Biochemist: The starting design is a nanobody against a Pseudomonas exonuclease. How does it sit?

Target: MVQNLIDKTGADEALLVFSDKVNWRKAVLPTYKHNRSKTVQPLLRSHLTAWAQETFPSISKPTLEGDDVCGILLTRARKFGEEIVVASIDKDFKTVPGHHYNFNTDTFFEVTEEEADYWHLYQTLMGDTTDGYSGCPGVGPVAAKRLLDKSPTWGTVVAAFDKAGLCEEEALVQARVARILRASDYDFKNQQVKLWTP

Starting binder: QVQLQESGGGLVEAGGSLRLSCLGSGLTSRFLFNGWFRQAPGKEREFVASISWSGGGTNYADSVKGRFTISRDNAKNTVYLQMSSLKPEDTAVYYCAGLDTELNEVWGQGTQVTVSS

The two are predicted to dock like this:
């Protein structure tokens, strides 16, 4: 599989990225991914992971999800003039600017910073109940898209939360946990997440 | 503790050549990428060139394309910048930097390059 991704993308190298067992989002919202913590991982899956790590270089970063590491690397590479492709089936990566490859659909796509910012606000409104963050009550996909297509700003998100009886601070919690980290969200010197601010 | 140290800077006449070296030490991880940056007096630091760990992925700022070549020798933990056809505009402090597989961003102290006309 990894060699197939290298061949499909034309990349010179591959880096395996894994989630840490500790997740910084749980300090922001304790319900984040609570349901996933009850899932038993099969032993065979752990063995396959260990074999992959022996074959290819890998990274996991304390307190970060694998998606966060990918987002940080994808956006930091531009400072170095480097082009990286994130290979993932996770639809949430349209919230991260850069080059992407969905190996489930065999599709390459590029996300601009403006597009990524739009989808970050969209995901803030929608939430993800499977991941334990609810978004804005009463706002579904049609309403979220309508609101943001008209005005893709933080003020639009805050107004929607206000209409639902929630304050900006509650909207900010949702935006922070919905944020796949970019390089601008990480303090490389202190090795710490910088919580998103509008 | 990973460190980067530049060497090879100095005074050179316009049209001349110079090779900068960036030696890494304290490595328990590998760099995903290394780069050279420069800062002229009164200007912001700017990207010059970058290289992936394998050496196959290289990139250059437009202002140096065709004149500068980045390379690496992983056995020596060293990244090089071969500068040719130097111009007075290339006068700057040159910094090497790297981002490793543990998300450490490491910068050297810098080396002065001065190109006289």
């Amino acid at each position: 599989m990894v060699q197939n991704l290298i061949d499909k993308t034309g990349a010179d190298e591959a880096l395996l990225v894994f989630s840490d067992k500790v997740n910084w989002r749980k300090a922001v919202l304790p319900t984040y991914k609570h349901n996933r913590s009850k899932t038993v991982q099969p032993l065979l899956r752990s063995h396959l992971t260990a074999w992959a790590q022996e074959t290819f270089p890998s990274i996991s970063k304390p307190t970060l999800e694998g998606d966060d590491v990918c987002g940080i690397l994808l956006t930091r590479a531009r400072k170095f003039g480097e082009e990286i492709v994130v290979a993932s089936i996770d639809k949430d990566f349209k919230t991260v600017p850069g080059h992407h490859y969905n190996f489930n659909t065999d599709t390459f796509f590029e996300v601009t910073e403006e597009e990524a910012d739009y989808w970050h606000l969209y995901q803030t409104l929608m939430g993800d109940t499977t991941d334990g963050y609810s978004g804005c009550p009463g706002v579904g996909p049609v309403a979220a898209k309508r609101l943001l297509d008209k005005s893709p700003t933080w003020g639009t998100v805050v107004a929607a939360f206000d209409k639902a009886g929630l304050c900006e601070e509650e909207a900010l919690v949702q935006a922070r946990v919905a944020r796949i980290l970019r390089a601008s969200d990480y303090d490389f010197k202190n090795q710490q997440v910088k919580l998103w601010t509008p | 503790q990973v460190q980067l140290q530049e060497s090879g800077g100095g005074l050179v006449e316009a049209g001349g050549s110079l090779r900068l070296s960036c030696l890494g030490s304290g490595l328990t991880s590998r760099f995903l990428f290394n780069g050279w940056f420069r800062q002229a007096p009164g200007k912001e630091r700017e990207f010059v060139a970058s290289i992936s760990w394998s050496g196959g992925g290289t990139n250059y700022a437009d202002s140096v394309k065709g004149r500068f070549t980045i390379s690496r020798d992983n056995a020596k933990n060293t990244v090089y910048l071969q500068m040719s056809s130097l111009k007075p505009e290339d006068t700057a402090v040159y910094y090497c930097a790297g981002l490793d597989t543990e998300l450490n961003e490491v910068w050297g102290q810098g080396t002065q390059v001065t190109v006289s006309s």

Structural biologist: All structures and binding outcomes here are computed predictions, not measurements. Numbering runs sequentially along each chain, without an antibody scheme.

Binder F33, F37, F47, A97 and L99 surround F80 on a target helix. In CDR3, L103 nestles among target I59, K61, I72, L73 and Y186, while E105 forms salt bridges with target R76 and K79. CDR2 hydrogen-bonds to the target's acidic loop residues D12, E13 and E82. Each round starts from the best design so far, the template.

Biochemist: Does L99I impair binding?

Structural biologist: Yes, predicted binding is impaired, so the template stays. This CDR3 leucine touches target R76, F80 and F188, whereas isoleucine misses F188. Both are hydrophobic, so branching closer to the backbone probably fits less well.

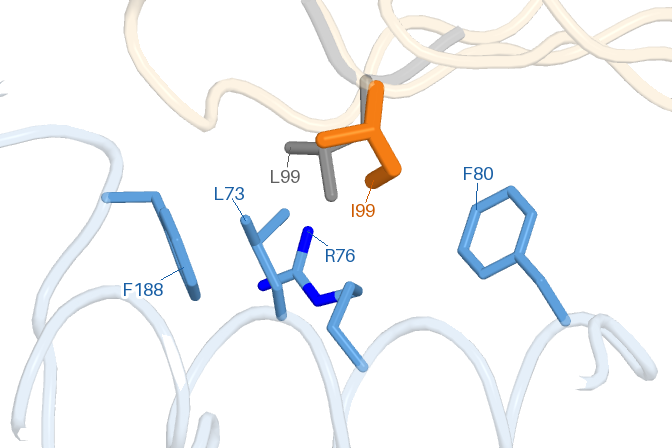
L99I near target R76, F80 and F188, with the old side chain gray, the new one orange and target residues blue. Each close-up shows one of several predicted models, with close polar atoms joined by dashes; a bond that most other predictions lack is treated as absent in the text.

Biochemist: Does R30Y make the binder stick better?

Structural biologist: Yes, modelled binding improves, and Y30 joins the template. Either CDR1 side chain rests against target P57, but binder W53 now also meets P57 and hydrogen-bonds to target E13. An aromatic ring suits a proline surface and may help position W53.

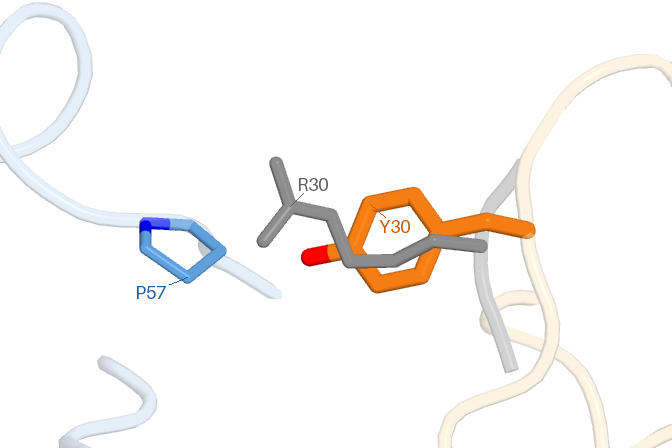
R30Y beside target P57.

Biochemist: Tell me if Y30K, L32K and L103F compromise binding.

Structural biologist: Yes, severely in the prediction, and none is kept. Binder K30 lets go of target P57, and K32 trades target L15 and L73 for a salt bridge to E13. Binder F103 leaves most of the leucine's pocket, lying against target L73 and I84 as the nanobody shifts. Lost hydrophobic fit is a plausible cause, though no single swap can be blamed.

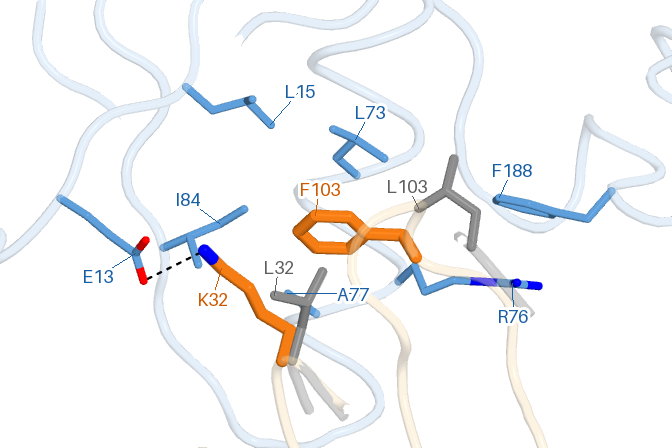
L103F and L32K near target E13, L15, L73 and I84, with the old binder laid onto the new pose.

Biochemist: Do L32F, F33L and N59Y leave binding unchanged?

Structural biologist: No, computed binding goes down, so the template stands. In CDR1, F32 adds target I84 while L33 loses it. In CDR2, Y59 leans on target E82, giving up asparagine's hydrogen bond to the target G81 backbone. Binder S50 also loses its bond to target E82, so the new packing may not repay the lost polar contacts.

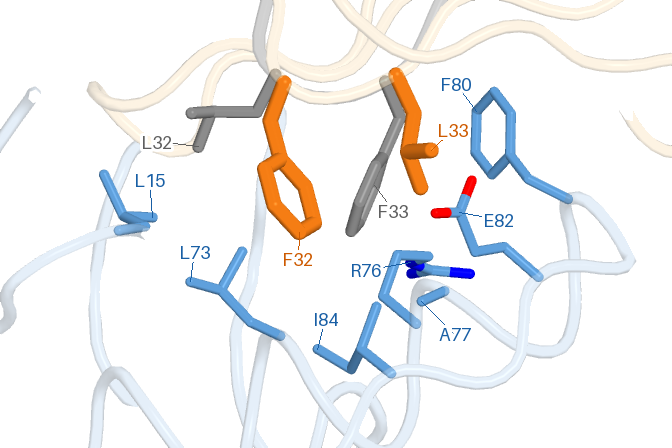
F33L and L32F near target L15, L73, F80 and I84.

Biochemist: Do A97L and E105L impair binding?

Structural biologist: Yes, predicted binding falls sharply, and both are dropped. In the template, A97 grazes target F80 and E105 pairs with target R76 and K79. The variant cannot be placed reliably, so crowding and lost charge pairing are only possible explanations.

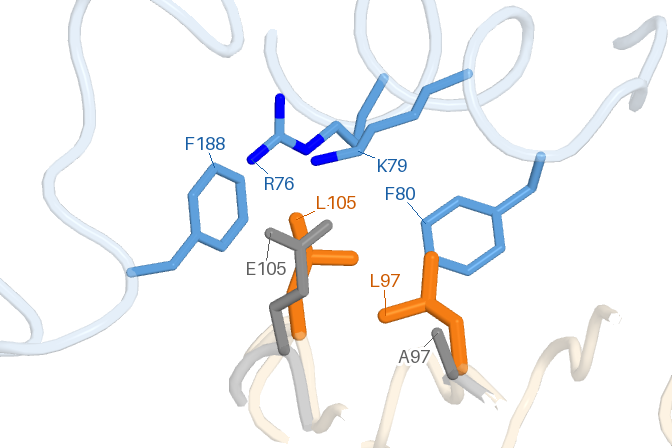
E105L and A97L near target R76, K79 and F80, with the variant laid onto the earlier pose.

Biochemist: Do G55S and N104R make it stick better?

Structural biologist: Yes, binding is predicted to improve, and both enter the template. In CDR2, S55 touches target D12, where glycine has no lasting contact. In CDR3, R104 only brushes target Q191, losing asparagine's hydrogen bond. The contacts don't reveal which swap helps.

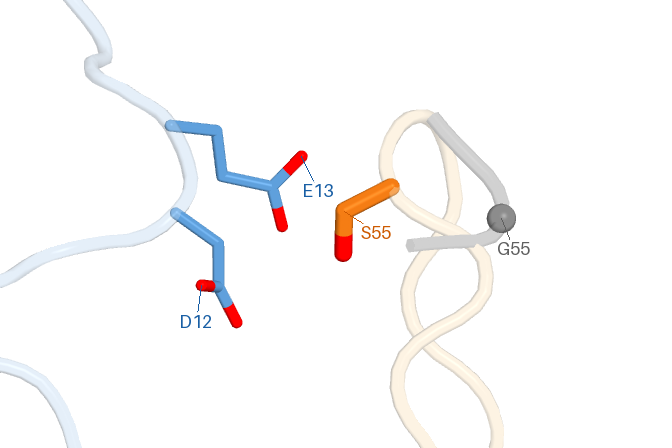
G55S beside target D12 and E13.

Biochemist: Tell me if L32I compromises binding.

Structural biologist: No, modelled binding is about the same, and the template keeps leucine. Both isomers cover target L15 and L73, suggesting that this hydrophobic patch accepts either branching pattern.

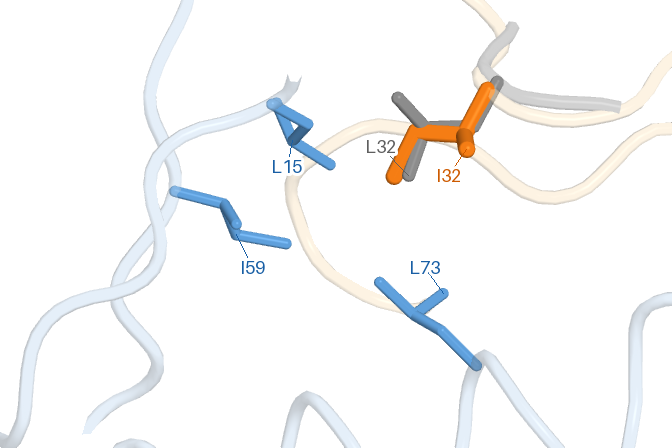
L32I near target L15, I59 and L73.

Biochemist: Do L32I, S54R and T101Y together leave binding unchanged?

Structural biologist: No, predicted binding goes up, and all three are carried forward. Binder I32 keeps the same partners, while R54 exchanges a hydrogen bond to target E13 for packing against P57. In CDR3, threonine only skims target I59, but Y101 reaches target L15 and P57. Since L32I alone is neutral, the gain probably comes from one or both of the others covering more nonpolar surface.

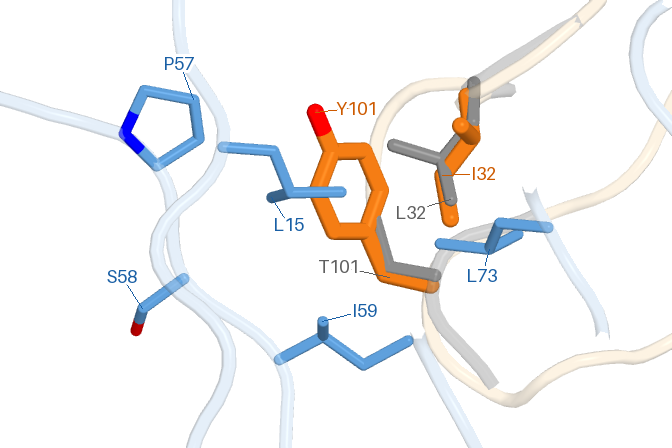
L32I and T101Y near target L15, P57, I59 and L73.

Biochemist: Do S52E and E102D impair binding?

Structural biologist: Yes, computed binding weakens, and neither is kept. Binder S52 hydrogen-bonds to target E13, whereas glutamate brings a negative charge near target D12. Binder D102 preserves the backbone bond to target K61. Repulsion at the acidic loop seems the likelier cause, although the swaps aren't separated.

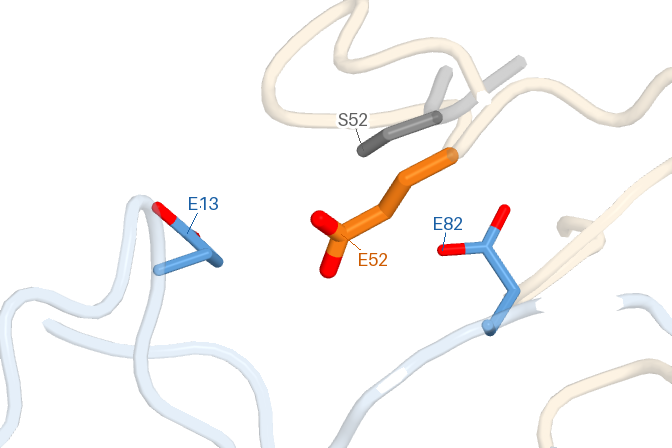
S52E near target E13 and E82.

Biochemist: Do F33L, N34L and R104G make it stick better?

Structural biologist: No, predicted binding is far worse, so the template holds. Binder L33 loses the ring's contacts with target R76 and I84, and L34 loses a faint touch on target F80. Binder G104 grazes target F188 instead of Q191. Binder I32 also comes off its patch, so CDR1 may be loosening, but any of the swaps could contribute.

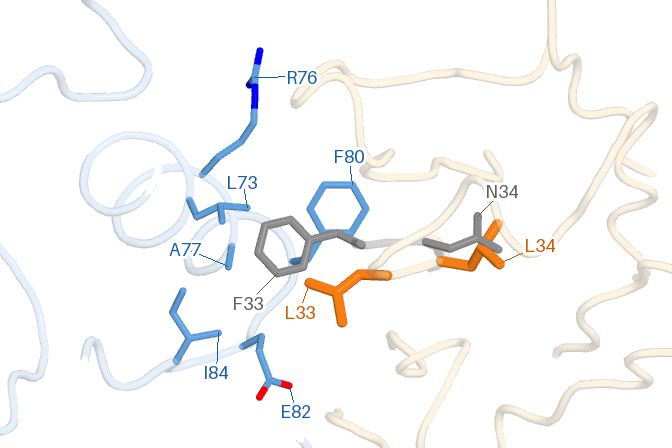
F33L and N34L near target R76, F80 and I84.

Biochemist: Tell me if F33Y compromises binding.

Structural biologist: No, it is intact in the model, but about level, so F33 stays. Tyrosine retains target R76, A77, F80, E82 and I84 and adds a hydrogen bond to the target L73 backbone. That bond may merely repay the cost of taking a hydroxyl out of water.

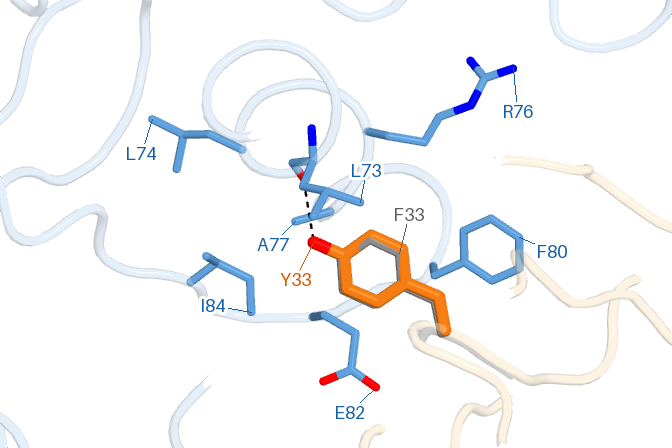
F33Y among target L73, R76, A77, F80, E82 and I84.

Biochemist: Do I32P, F33Y and G35F leave binding unchanged?

Structural biologist: No, predicted binding drops steeply, and the template is retained. There, I32 covers target L15 and L73, while F33 and G35 lie by target F80. The variant has no dependable placement. With F33Y tolerated alone, I suspect that proline distorts CDR1, that phenylalanine overfills the glycine's space, or both.

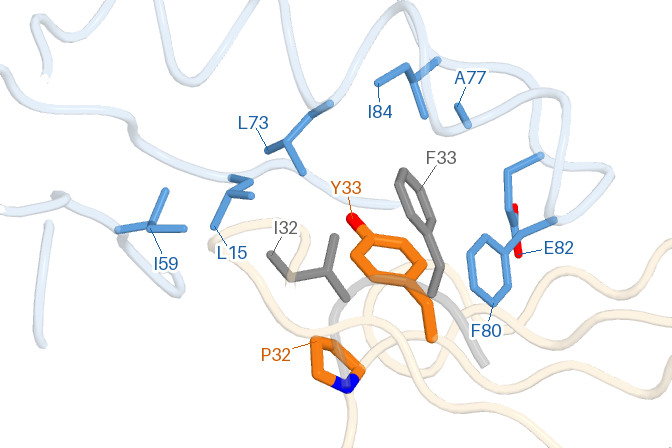
F33Y and I32P near target L15, L73 and F80, with the variant laid onto the earlier pose.

Biochemist: Do F33L, L99V and R104E impair binding?

Structural biologist: Yes, greatly, by the prediction, and all are discarded. The swaps shrink two side chains that flank target F80 and reverse a charge near target Q191. Either change might matter, but the pose is too uncertain to assign new contacts.

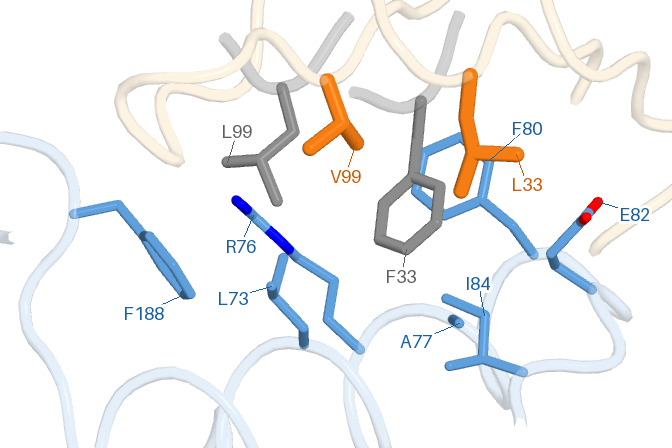
F33L and L99V near target R76, F80, I84 and F188.

Biochemist: Do G35N and E105Q make it stick better?

Structural biologist: No, expected binding is much worse, and neither is adopted. Glutamine cannot reproduce binder E105's salt bridges to target R76 and K79, and asparagine adds bulk beside target F80. Both are plausible costs, though no trustworthy pose emerges to check them against.

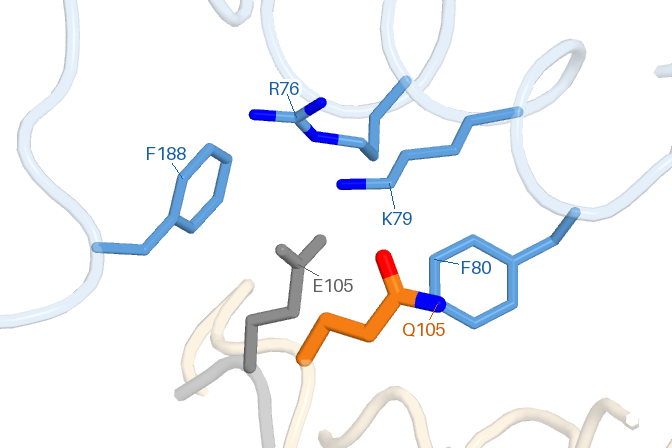
E105Q near target R76, K79, F80 and F188, with the variant laid onto the earlier pose.

Biochemist: Tell me if I32D, F33L and R104S compromise binding.

Structural biologist: Yes, modelled binding suffers badly, so the template stays. Binder D32 abandons target L15 and L73, a poor setting for a charge, and L33 keeps only target F80 and E82. The nanobody shifts, with its S104 backbone bonding to target R76, while its S50 and S52 lose bonds to target E82 and E13.

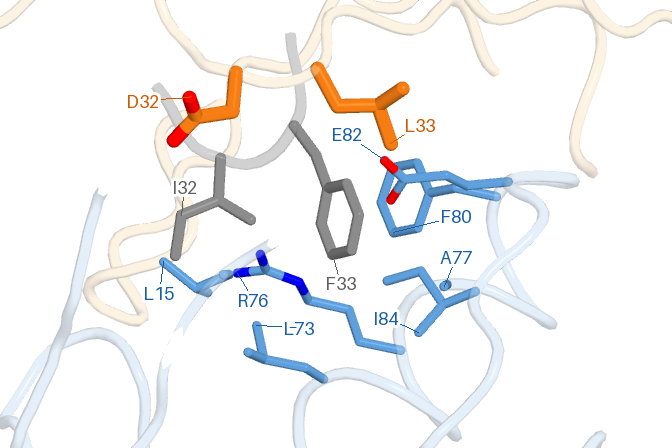
F33L and I32D near target L15, L73, F80 and E82.

Biochemist: Do F33M, R54K and L99Q leave binding unchanged?

Structural biologist: No, computed binding falls a long way, and none is kept. In an altered pose, binder M33 holds none of the ring's contacts. Binder K54 leaves target P57 for a salt bridge with E13, and Q99 hydrogen-bonds to target R76 but loses F188. The new polar contacts apparently cannot replace the hydrophobic packing.

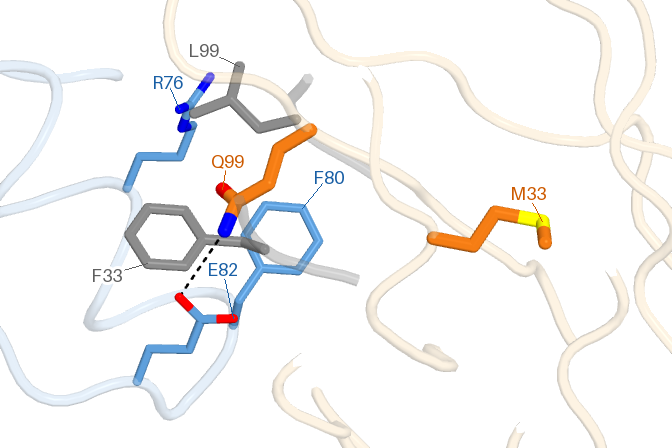
F33M and L99Q near target R76, F80 and E82, with the old binder laid onto the new pose.

Biochemist: Does R104G alone impair binding?

Structural biologist: Yes, the predicted loss is large, and R104 stays. Either residue scarcely meets target Q191, and although binder Y101 loses target P57, the contacts don't explain so big a drop. Glycine may make CDR3 too flexible.

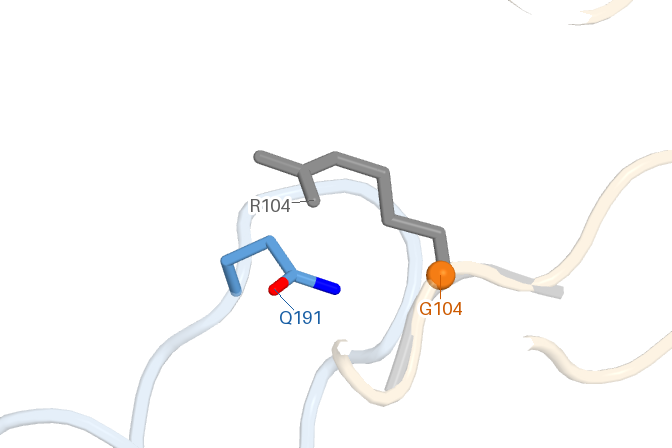
R104G beside target Q191.

Biochemist: Do L99P and Y101I make it stick better?

Structural biologist: No, modelled binding is far weaker, and both are rejected. Binder P99 keeps target F80 but loses F188, while I101 keeps target L15 and trades P57 for I59. The nanobody moves, and its F33 loses target A77 and I84. A reshaped CDR3 may be unsettling CDR1.

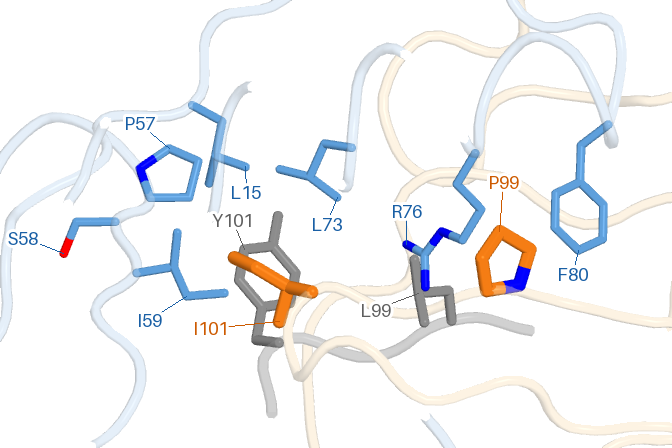
Y101I and L99P near target L15, P57, I59 and F80.

Biochemist: Which design comes out best overall?

Structural biologist: The template from round eight, carrying R30Y, L32I, S54R, G55S, T101Y and N104R. It is predicted to bind far better than the start, with a confidently modelled interface.

Final binder: QVQLQESGGGLVEAGGSLRLSCLGSGLTSYFIFNGWFRQAPGKEREFVASISWRSGGTNYADSVKGRFTISRDNAKNTVYLQMSSLKPEDTAVYYCAGLDYELREVWGQGTQVTVSS

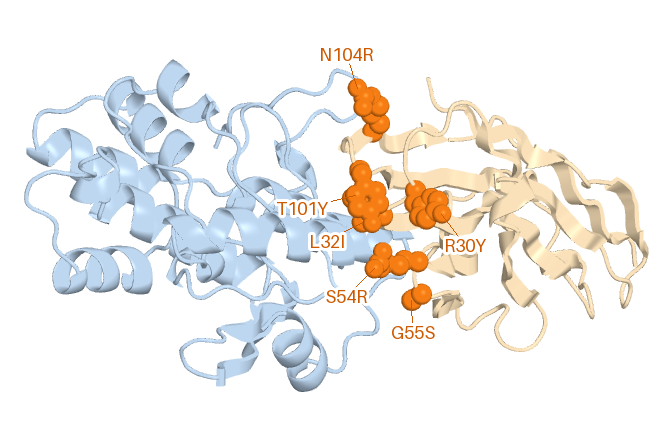
The final complex, with the target pale blue, the binder pale orange and side chains that differ from the start as orange spheres.

Biochemist: So what does this target want from a binder?

Structural biologist: The predictions favor a hydrophobic collar around target F80: phenylalanine or tyrosine at binder position 33, leucine at 99, and framework F37 and F47. Target L15 and L73 suit leucine or isoleucine at binder 32, while binder L103 fills the neighboring pocket and E105 pairs with target R76 and K79. Small polar CDR2 side chains at 50, 52, 55 and 59 suit target E13 and E82. Covering target P57 also looks useful, as binder Y30 does when introduced and R54 and Y101 do in the best design.

The predictions argue directly against isoleucine at binder 99 and glycine at 104, where the best design has arginine. From combined swaps, and so less certainly, they discourage charge at 32, losing the ring at 33, bulk at 35, 97 or 103, acid at 52, proline at 32 or 99, and removing the negative charge at 105.